Editing a minibinder against endonuclease MutS2, step by step

Target, endonuclease MutS2 from bacteria (the sequence may be one domain of it): MAVSCPECGHQYDVTLFQFGQAVTCDCGAVVRFGGAPRPGGSGPDGAIPDMVELPIDGILDLHAFDPADVRELLPEYLNACREKGIFRVRIIHGKGTGEMMKTVHALLVRLAEVESFALAGSREGGTGATIVLLKT

Starting binder, a minibinder of 91 residues: NNLERERKKREVEKYIKFLAQFAAIMKEEQKKFLSFKLGLLQWMLDRGYSDKELVEVIDDFIKEAEKRLKKNPKKLKIVKKYLEKMKKALQ

Computed backbone of the complex, before any changes:
Amino acid sequence: MAVSCPECGHQYDVTLFQFGQAVTCDCGAVVRFGGAPRPGGSGPDGAIPDMVELPIDGILDLHAFDPADVRELLPEYLNACREKGIFRVRIIHGKGTGEMMKTVHALLVRLAEVESFALAGSREGGTGATIVLLKT
Amino acid sequence: NNLERERKKREVEKYIKFLAQFAAIMKEEQKKFLSFKLGLLQWMLDRGYSDKELVEVIDDFIKEAEKRLKKNPKKLKIVKKYLEKMKKALQ
């Protein structure tokens, strides 16, 4: 897949734009992926979104994670929540075999920042989710 | 087939979301890198780029992750795992 320079037509591989940077063409023009070279139609530009960012909002969905990976994410997520003043966190682990739930619960028992935890009520995911209350 | 394409799209988006959650807890430089690469993948996915084009970008993503997360091998292993899951879903 290629991006053409709007001035001279020189083509650049789309992967050159993977970090949101522009490319300076040999002819001196600045080339951007999805930016406005004006195609024949009108409409909003096709600019690459800067980033996919998910806010730290107190909801962590682990249901398709490998349970072995949870220890590399869950403690740091809870600490990031505390730093943002979020002390009630919903961990979505699914029902399945219960393996993810058991892994999450075993880790929560060991975390000093955890005040308490319990399976969610029916409006918050039931037995497919755990509500964690963090120490302030 | 349209149902198959939508199924692949949903599966890849699931892994994009997981890695975005992982990126959110990383240090600023690593977060910016991952968030941009995930954004590129989502952007291409929304625009119907071919599976082959998507796999090529994922391969480059893996190569860059190996460089930028070199000093964090546990996190690198996880990032690579879910990027490989995306490739598998596209194949």
């Amino acid at each position: 897949m290629a991006v053409s320079c709007p001035e001279c037509g020189h083509q650049y591989d789309v992967t050159l734009f993977q970090f949101g940077q522009a490319v300076t063409c040999d002819c001196g023009a600045v080339v951007r992926f999805g930016g406005a070279p004006r195609p024949g139609g009108s409409g909003p530009d096709g600019a690459i979104p800067d980033m996919v960012e998910l806010p730290i909002d107190g909801i962590l969905d682990l249901h398709a994670f490998d349970p072995a990976d949870v220890r590399e994410l869950l403690p740091e997520y809870l600490n990031a929540c505390r730093e943002k003043g979020i002390f009630r966190v919903r961990i979505i682990h699914g029902k399945g075999t219960g393996e993810m739930m058991k892994t999450v619960h075993a880790l929560l028992v060991r975390l000093a920042e955890v005040e308490s935890f319990a399976l969610a009520g029916s409006r918050e995911g039931g037995t497919g989710a755990t509500i964690v209350l963090l120490k302030t | 087939n349209n149902l198959e394409r939508e199924r692949k799209k949903r599966e890849v988006e699931k892994y994009i979301k997981f890695l975005a959650q992982f990126a959110a807890i990383m240090k600023e430089e690593q977060k910016k890198f991952l968030s941009f690469k995930l954004g590129l993948l989502q952007w291409m996915l929304d625009r119907g780029y071919s599976d082959k084009e998507l796999v090529e970008v994922i391969d480059d993503f893996i190569k860059e992750a190996e460089k930028r997360l070199k000093k964090n091998p546990k996190k690198l292993k996880i990032v690579k795992k879910y990027l490989e899951k995306m490739k598998k879903a596209l194949q």

Every structure and every binding effect described here was computed; nothing was measured in a laboratory.

Step 1. Three neighboring edits fell on the binder's helix 2: lysine 32 to glutamate, serine 35 to asparagine and phenylalanine 36 to tyrosine. Lys32 had packed against the target's Met51. Ser35 had touched Met51 too and hydrogen-bonded to Val52 through both its side chain and its backbone, while Phe36 had covered the target's Phe17, Gln18, Phe19 and Gly20. Predicted affinity was about the same, so the current lead stayed as it was. Glu32 nearly lost Met51, and Asn35 gave up the hydrogen bonds to Val52 for packing on Val52 and Glu53. Tyr36 kept most of its packing and added a hydrogen bond to the backbone of Phe17. These losses and gains may have offset each other.

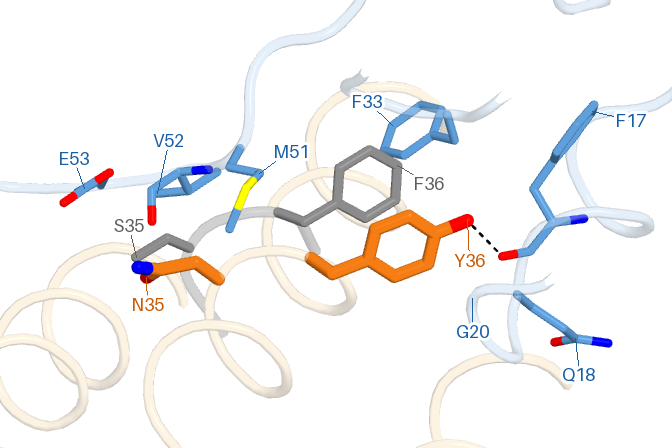
Close-up of the binder edits phenylalanine 36 to tyrosine and serine 35 to asparagine, with the old side chains in gray, the new ones in orange and target residues including Phe17, Met51 and Val52 in blue. These views use one predicted model apiece and draw its polar contacts as dashes; some don't hold up in repeat predictions, and the text doesn't count them.

Step 2. The next edit was aspartate 60 to glutamate, on the binder's helix 3. Asp60 had made only slight contact with the target's Thr15. Computed binding did not clearly move, and the current lead was kept. Glu60 had no lasting contact with the target. Both side chains are acidic and differ only in length, so a small effect is unsurprising where so little contact was at stake.

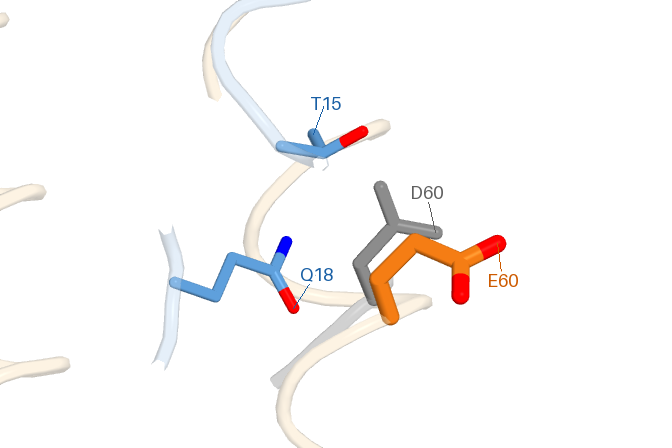
Close-up of the binder edit aspartate 60 to glutamate, with the target's Thr15 and Gln18.

Step 3. In the loop after helix 2, the edit was tyrosine 49 to arginine. Tyr49 had packed on the target's Met1. The variant was predicted to bind about as well as the current lead, which therefore stood. Arg49 only grazed Met1, while the binder's Leu38 picked up packing on the target's Val52. That new greasy contact may have made up for the lost aromatic one.

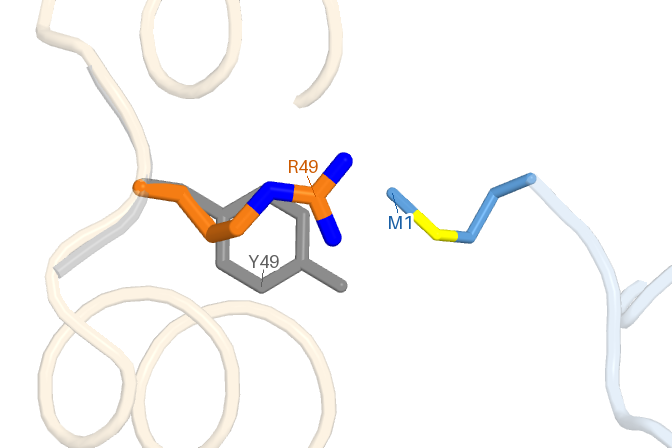
Close-up of the binder edit tyrosine 49 to arginine near the target's Met1, with the old binder laid onto the new pose.

Step 4. Three edits came together: lysine 17 to tyrosine on helix 1, and lysine 31 to arginine and serine 35 to asparagine on helix 2. Lys17 had brushed the target's Leu54 and Asp61, Lys31 had touched nothing steadily, and Ser35 had its Met51 packing and Val52 hydrogen bonds. This set was predicted to bind better, and it became the current lead. Tyr17 now packed firmly on Leu54 and Asp61, Arg31 lightly met the target's Glu53, and Asn35 packed on Glu53. Broader packing is a possible reason, but the gain belongs to the set, not to any one edit.

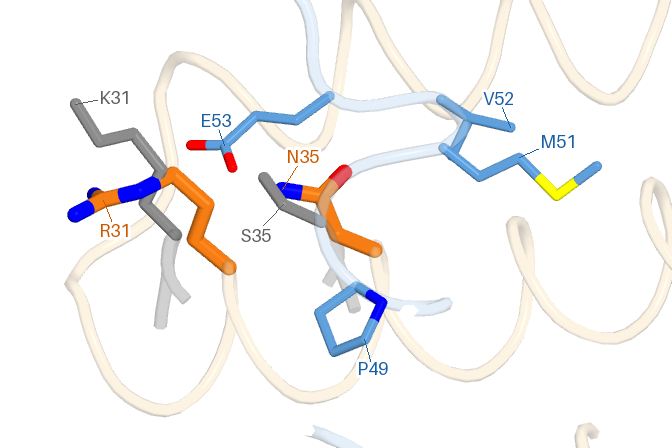
Close-up of the binder edits serine 35 to asparagine and lysine 31 to arginine, with the target's Pro49, Met51, Val52 and Glu53.

Step 5. This set held arginine 31 to isoleucine and arginine 47 to alanine, both on helix 2, and tyrosine 49 to phenylalanine in the loop that follows. Arg31 had lightly touched the target's Glu53, Arg47 had grazed its Arg38 and Ser42, and Tyr49 had packed on Arg38. Computed binding went down, and the current lead was retained. Ile31 and Ala47 had no steady contact, whereas Phe49 turned to the target's Phe33. The pose shifted, and packing was lost elsewhere, including that of the binder's Leu40 on the target's Met1. Those scattered losses may explain the drop, though no single edit can be blamed.

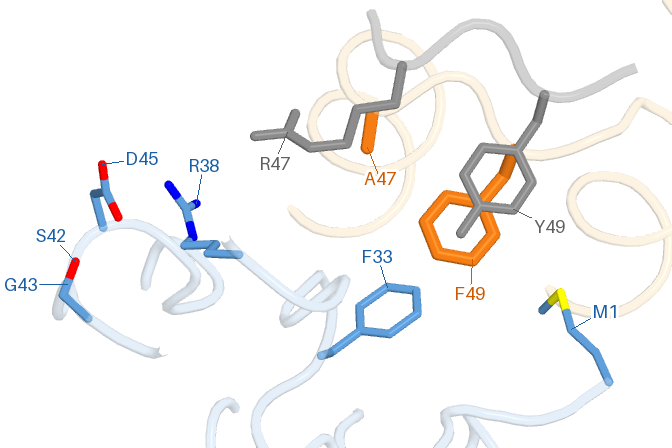
Close-up of the binder edits tyrosine 49 to phenylalanine and arginine 47 to alanine, with target residues including Met1, Phe33, Arg38 and Ser42.

Step 6. Next came glutamine 21 to lysine on helix 1, with asparagine 35 to leucine and arginine 47 to lysine on helix 2. Gln21 had packed on the target's Leu54, Leu60 and Asp61 and hydrogen-bonded to the backbone of Asp61. Asn35 had packed on Glu53, and Arg47 had made only faint contacts. Predicted affinity was much lower, so the current lead did not change. Lys21 formed a salt bridge with the target's Asp57 and hydrogen bonds to the backbone of Pro55 and Ile59, yet lost the one to Asp61. Leu35 packed on Met51 and Glu53, and Lys47 paired with Asp45. New charge pairs evidently did not compensate in the model; perhaps the shifted pose cost more than they returned.

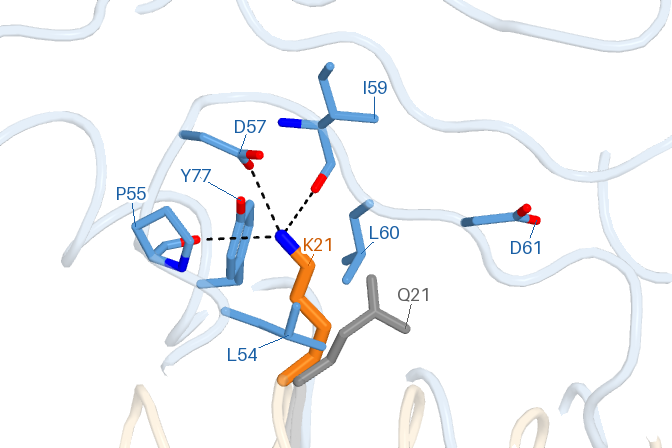
Close-up of the binder edit glutamine 21 to lysine, with target residues including Leu54, Asp57, Leu60 and Asp61.

Step 7. The edits were alanine 20 to proline on helix 1, tyrosine 49 to histidine in the loop and lysine 74 to methionine on helix 4. Ala20 had packed on the target's Leu54, Tyr49 on its Arg38 and Lys74 on its Glu72. The trio was predicted to bind worse, leaving the current lead in place. Pro20 and Met74 kept their partners, but His49 had none, and Tyr17 lost its packing on Leu54 and Asp61 as the pose moved. Proline tends to disrupt a helix, which may have contributed, although the three edits cannot be separated.

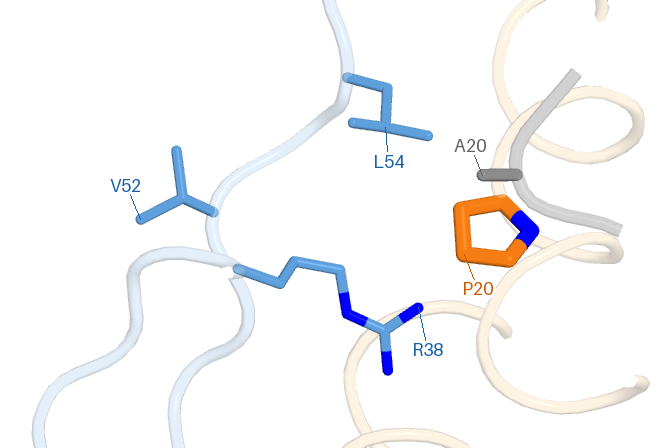
Close-up of the binder edit alanine 20 to proline, with the target's Arg38, Val52 and Leu54.

Step 8. A lone edit on helix 3 followed: glutamate 53 to glutamine. Glu53 of the binder had barely reached the target's Arg38. Computed binding was essentially unchanged, and the current lead carried on. Gln53 made no steady contact. Removing the negative charge probably mattered little because the original contact with Arg38 was so weak.

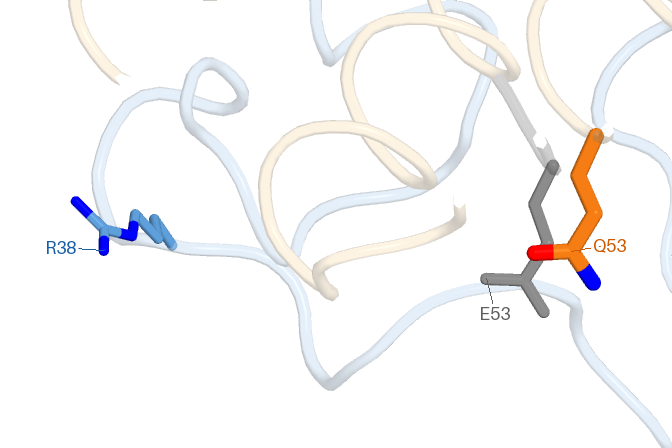
Close-up of the binder edit glutamate 53 to glutamine, with the target's Arg38.

Step 9. Glutamine 21 to methionine on helix 1 was combined with arginine 31 to histidine and phenylalanine 36 to serine on helix 2. Gln21 had its packing and its hydrogen bond to the backbone of Asp61, Arg31 lightly touched Glu53, and Phe36 packed on the target's Val14, Gln18, Ile48 and Pro49. The result was a large predicted loss, and the current lead remained. Met21 still packed on Leu54 and Leu60 but could not replace the hydrogen bond. His31 gained one to Glu53, while Ser36 merely brushed Met51. Losing a large aromatic side chain and a polar contact together plausibly hurt, in shares that remain unknown.

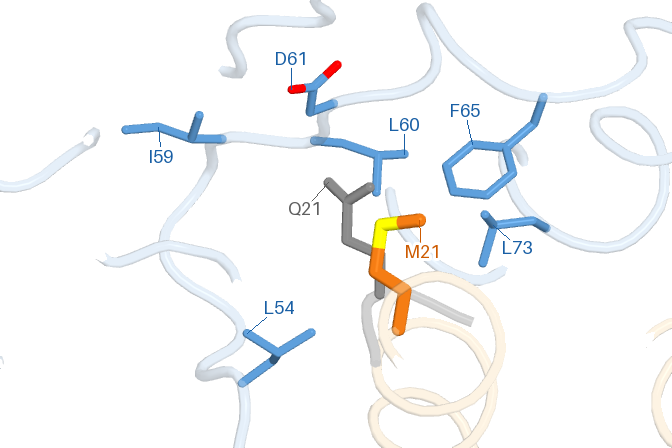
Close-up of the binder edit glutamine 21 to methionine, with target residues including Leu54, Leu60, Asp61 and Phe65.

Step 10. Only phenylalanine 18, on helix 1, was edited, to alanine. Phe18 had packed on the target's His63, Ala64 and Phe65. The variant was predicted to bind far better and became the current lead. Ala18 touched only Phe65, the pose shifted, and the binder's Lys85 gained a salt bridge with the target's Asp66. As the sole edit, this one accounts for the change. The smaller side chain may have relieved crowding and let the helices settle differently, but the contacts alone do not fully explain so large a gain.

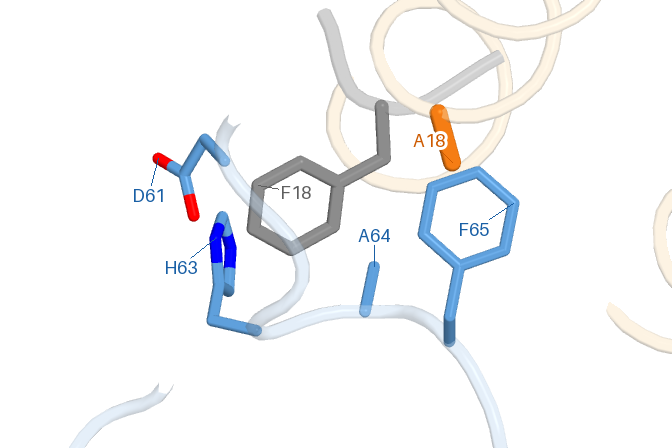
Close-up of the binder edit phenylalanine 18 to alanine, with the target's Asp61, His63, Ala64 and Phe65.

Step 11. Tyrosine 17 on helix 1 was changed to lysine, by itself. Tyr17 had packed on the target's Leu54, Asp61 and His63. Predicted affinity held roughly level, and the current lead was left alone. Lys17 barely touched Leu54, so the loss of aromatic packing seemed to cost little here. That also weakens the case for Tyr17 as the source of the gain in step 4.

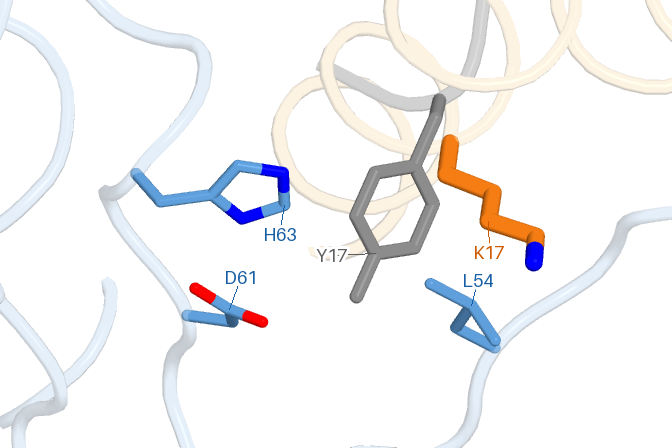
Close-up of the binder edit tyrosine 17 to lysine, with the target's Leu54, Asp61 and His63.

Step 12. The same tyrosine 17 to lysine edit returned, joined by glutamine 21 to lysine on helix 1 and leucine 40 to glutamine on helix 2. Tyr17 and Gln21 had the contacts already described, and Leu40 had packed on the target's Val14, Gln18 and Phe33. Computed binding fell sharply, so the current lead was not replaced. Lys21 again paired with Asp57 and lost its hydrogen bond to Asp61, and Gln40 only skimmed Asp50. Since the edit at 17 was neutral alone, suspicion falls on the other two or on the combination. A polar side chain in place of Leu40 may have suited that largely greasy patch poorly.

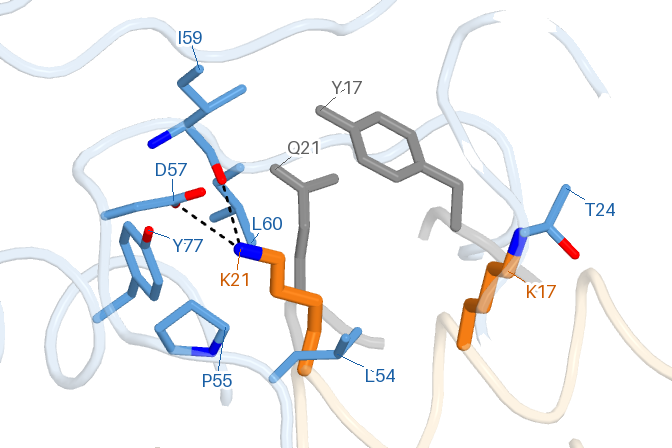
Close-up of the binder edits glutamine 21 to lysine and tyrosine 17 to lysine, with target residues including Leu54, Asp57, Ile59 and Leu60.

Step 13. Tyrosine 15 to tryptophan and glutamine 21 to histidine, both on helix 1, were made with valine 57 to isoleucine on helix 3. Tyr15 had barely met the target's Ala64, and Val57 had barely met Thr15 and Gln18; Gln21 was as before. This set was predicted to bind worse, and the current lead persisted. Trp15 gained nothing, Ile57 packed on Gln18, and His21 packed on Leu54, Leu60 and Phe65 without the hydrogen bond to Asp61. Losing that bond is one plausible reason, not an isolated one.

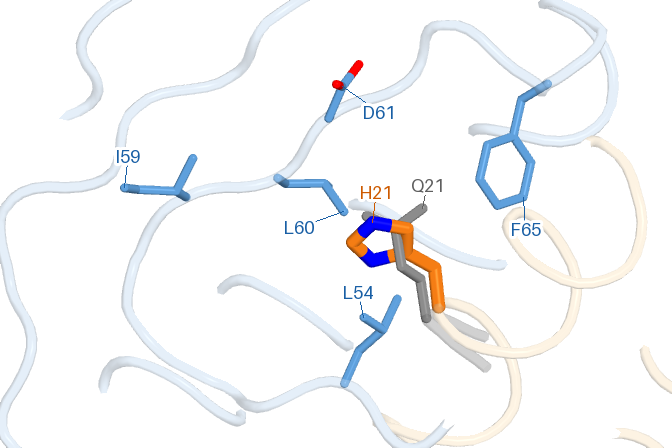
Close-up of the binder edit glutamine 21 to histidine, with target residues including Leu54, Leu60, Asp61 and Phe65.

Step 14. Lysine 14 to tyrosine and glutamine 21 to asparagine on helix 1 were paired with lysine 81 to asparagine on helix 4. Lys14 had packed on the target's His63 and Ala64, and Lys81 had formed salt bridges with its Asp66 and Asp69. Predicted affinity was lower, and the current lead was kept. Tyr14 held its packing and added a hydrogen bond to the backbone of His63. Asn21 lost the one to Asp61, and Asn81 hardly touched either aspartate. Removing a positive charge beside two negative ones may have contributed, but the edits were not tested apart.

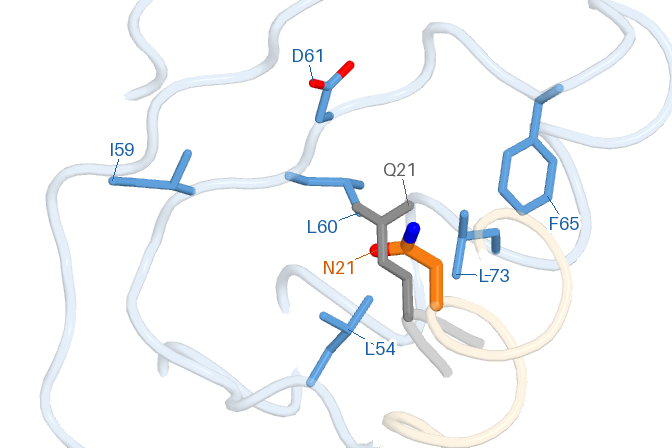
Close-up of the binder edit glutamine 21 to asparagine, with target residues including Leu54, Leu60, Asp61 and Phe65.

Step 15. Asparagine 35 to histidine and lysine 37 to threonine on helix 2 came with lysine 75 to asparagine on helix 4. Asn35 had packed on the target's Glu53, Lys37 had hydrogen-bonded to the backbone of Gln18, and Lys75 had formed a salt bridge with Glu76. The model gave a much weaker predicted binder, and the current lead stayed. His35 still packed on Glu53, but Thr37 and Asn75 had no steady contact. The binder's Phe22 also lost its packing on Glu72 and Leu73. The missing lysine contacts may be the main cost, though their shares are unknown.

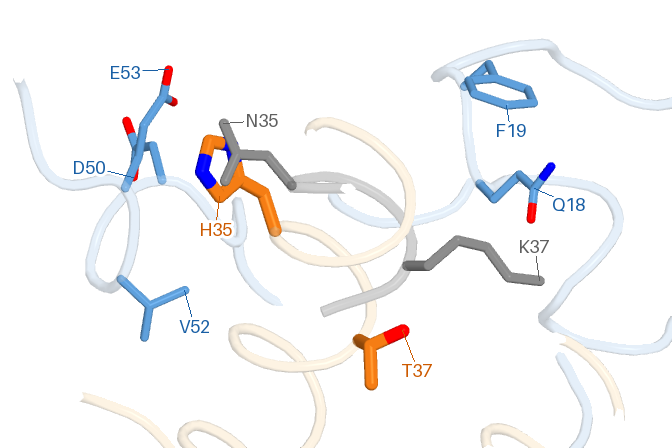
Close-up of the binder edits asparagine 35 to histidine and lysine 37 to threonine, with target residues including Gln18, Phe19, Val52 and Glu53.

Step 16. Alanine 24 to leucine on helix 1, phenylalanine 36 to tyrosine on helix 2 and leucine 54 to isoleucine on helix 3 were made together. Ala24 had barely touched the target's Leu54 and Ile56, Phe36 had packed on Gly20 and Phe33, and the binder's own Leu54 had no steady contact. The set was predicted to bind better and became the current lead. Leu24 now packed on the target's Leu54, Ile56 and Tyr77. Tyr36 kept its packing and hydrogen-bonded to the backbone of Phe17, while Ile54 still made no steady contact. The added greasy and polar contacts may both have helped, but the set does not show which mattered more.

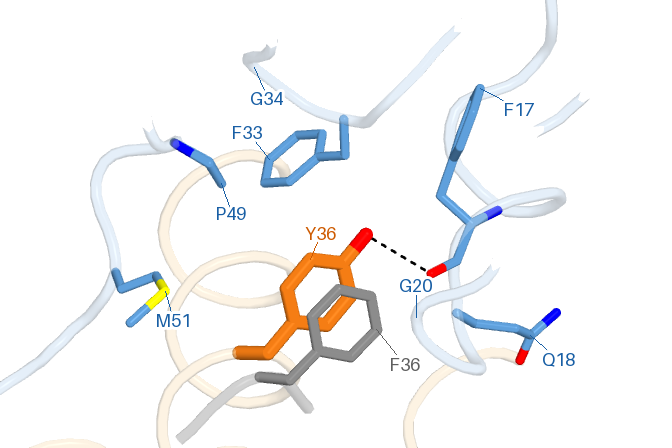
Close-up of the binder edit phenylalanine 36 to tyrosine, with target residues including Phe17, Gly20, Phe33 and Met51.

The lead from step 16 was the best design overall, predicted to bind far better than the starting binder: NNLERERKKREVEKYIYALAQFALIMKEEQRKFLNYKLGLLQWMLDRGYSDKEIVEVIDDFIKEAEKRLKKNPKKLKIVKKYLEKMKKALQ

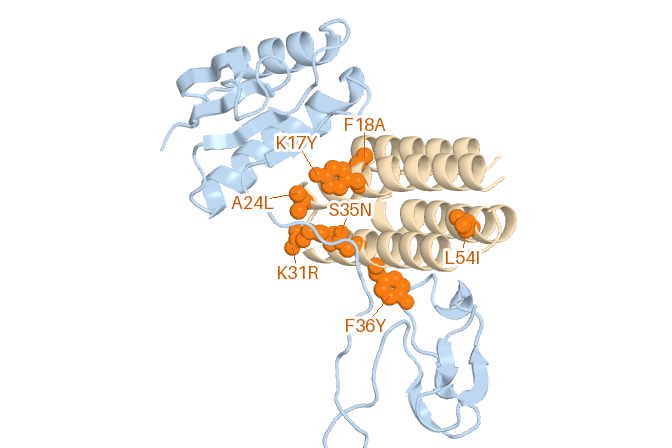
The whole final complex, with the target in pale blue, the binder in pale orange and the side chains that differ from the start as orange spheres.

What this target wants, as far as the predictions go, is a binder whose helix 1 fits closely. The clearest lesson is at position 18, where a small alanine was favored over phenylalanine in a test of that edit alone. Position 21 favors glutamine: lysine, methionine, histidine and asparagine all lost the hydrogen bond to the backbone of the target's Asp61, and every set containing them was predicted to bind worse, though always with other edits present. Leucine at 24 looks promising for the greasy patch of Leu54, Ile56 and Tyr77, but its benefit was not isolated.

On helix 2, the predictions favor an aromatic residue at 36, with tyrosine able to add a polar contact, and a greasy one at 40. Lysine at 37 can reach the backbone of Gln18. On helix 4, lysines at 75 and 81 suit the target's acidic Glu76, Asp66 and Asp69, and Lys85 also pairs with Asp66. Evidence for these positions comes from combined edits or from contacts alone.

Positions 17, 53 and 60 tolerated the single edits tried, as did 49 when changed to arginine, so they seem less demanding. The predictions advise against bulk at 18, against giving up glutamine at 21 for a new charge pair, and, more tentatively, against proline at 20, small or polar replacements at 36 and 40, and the loss of positive charge facing the acidic patch.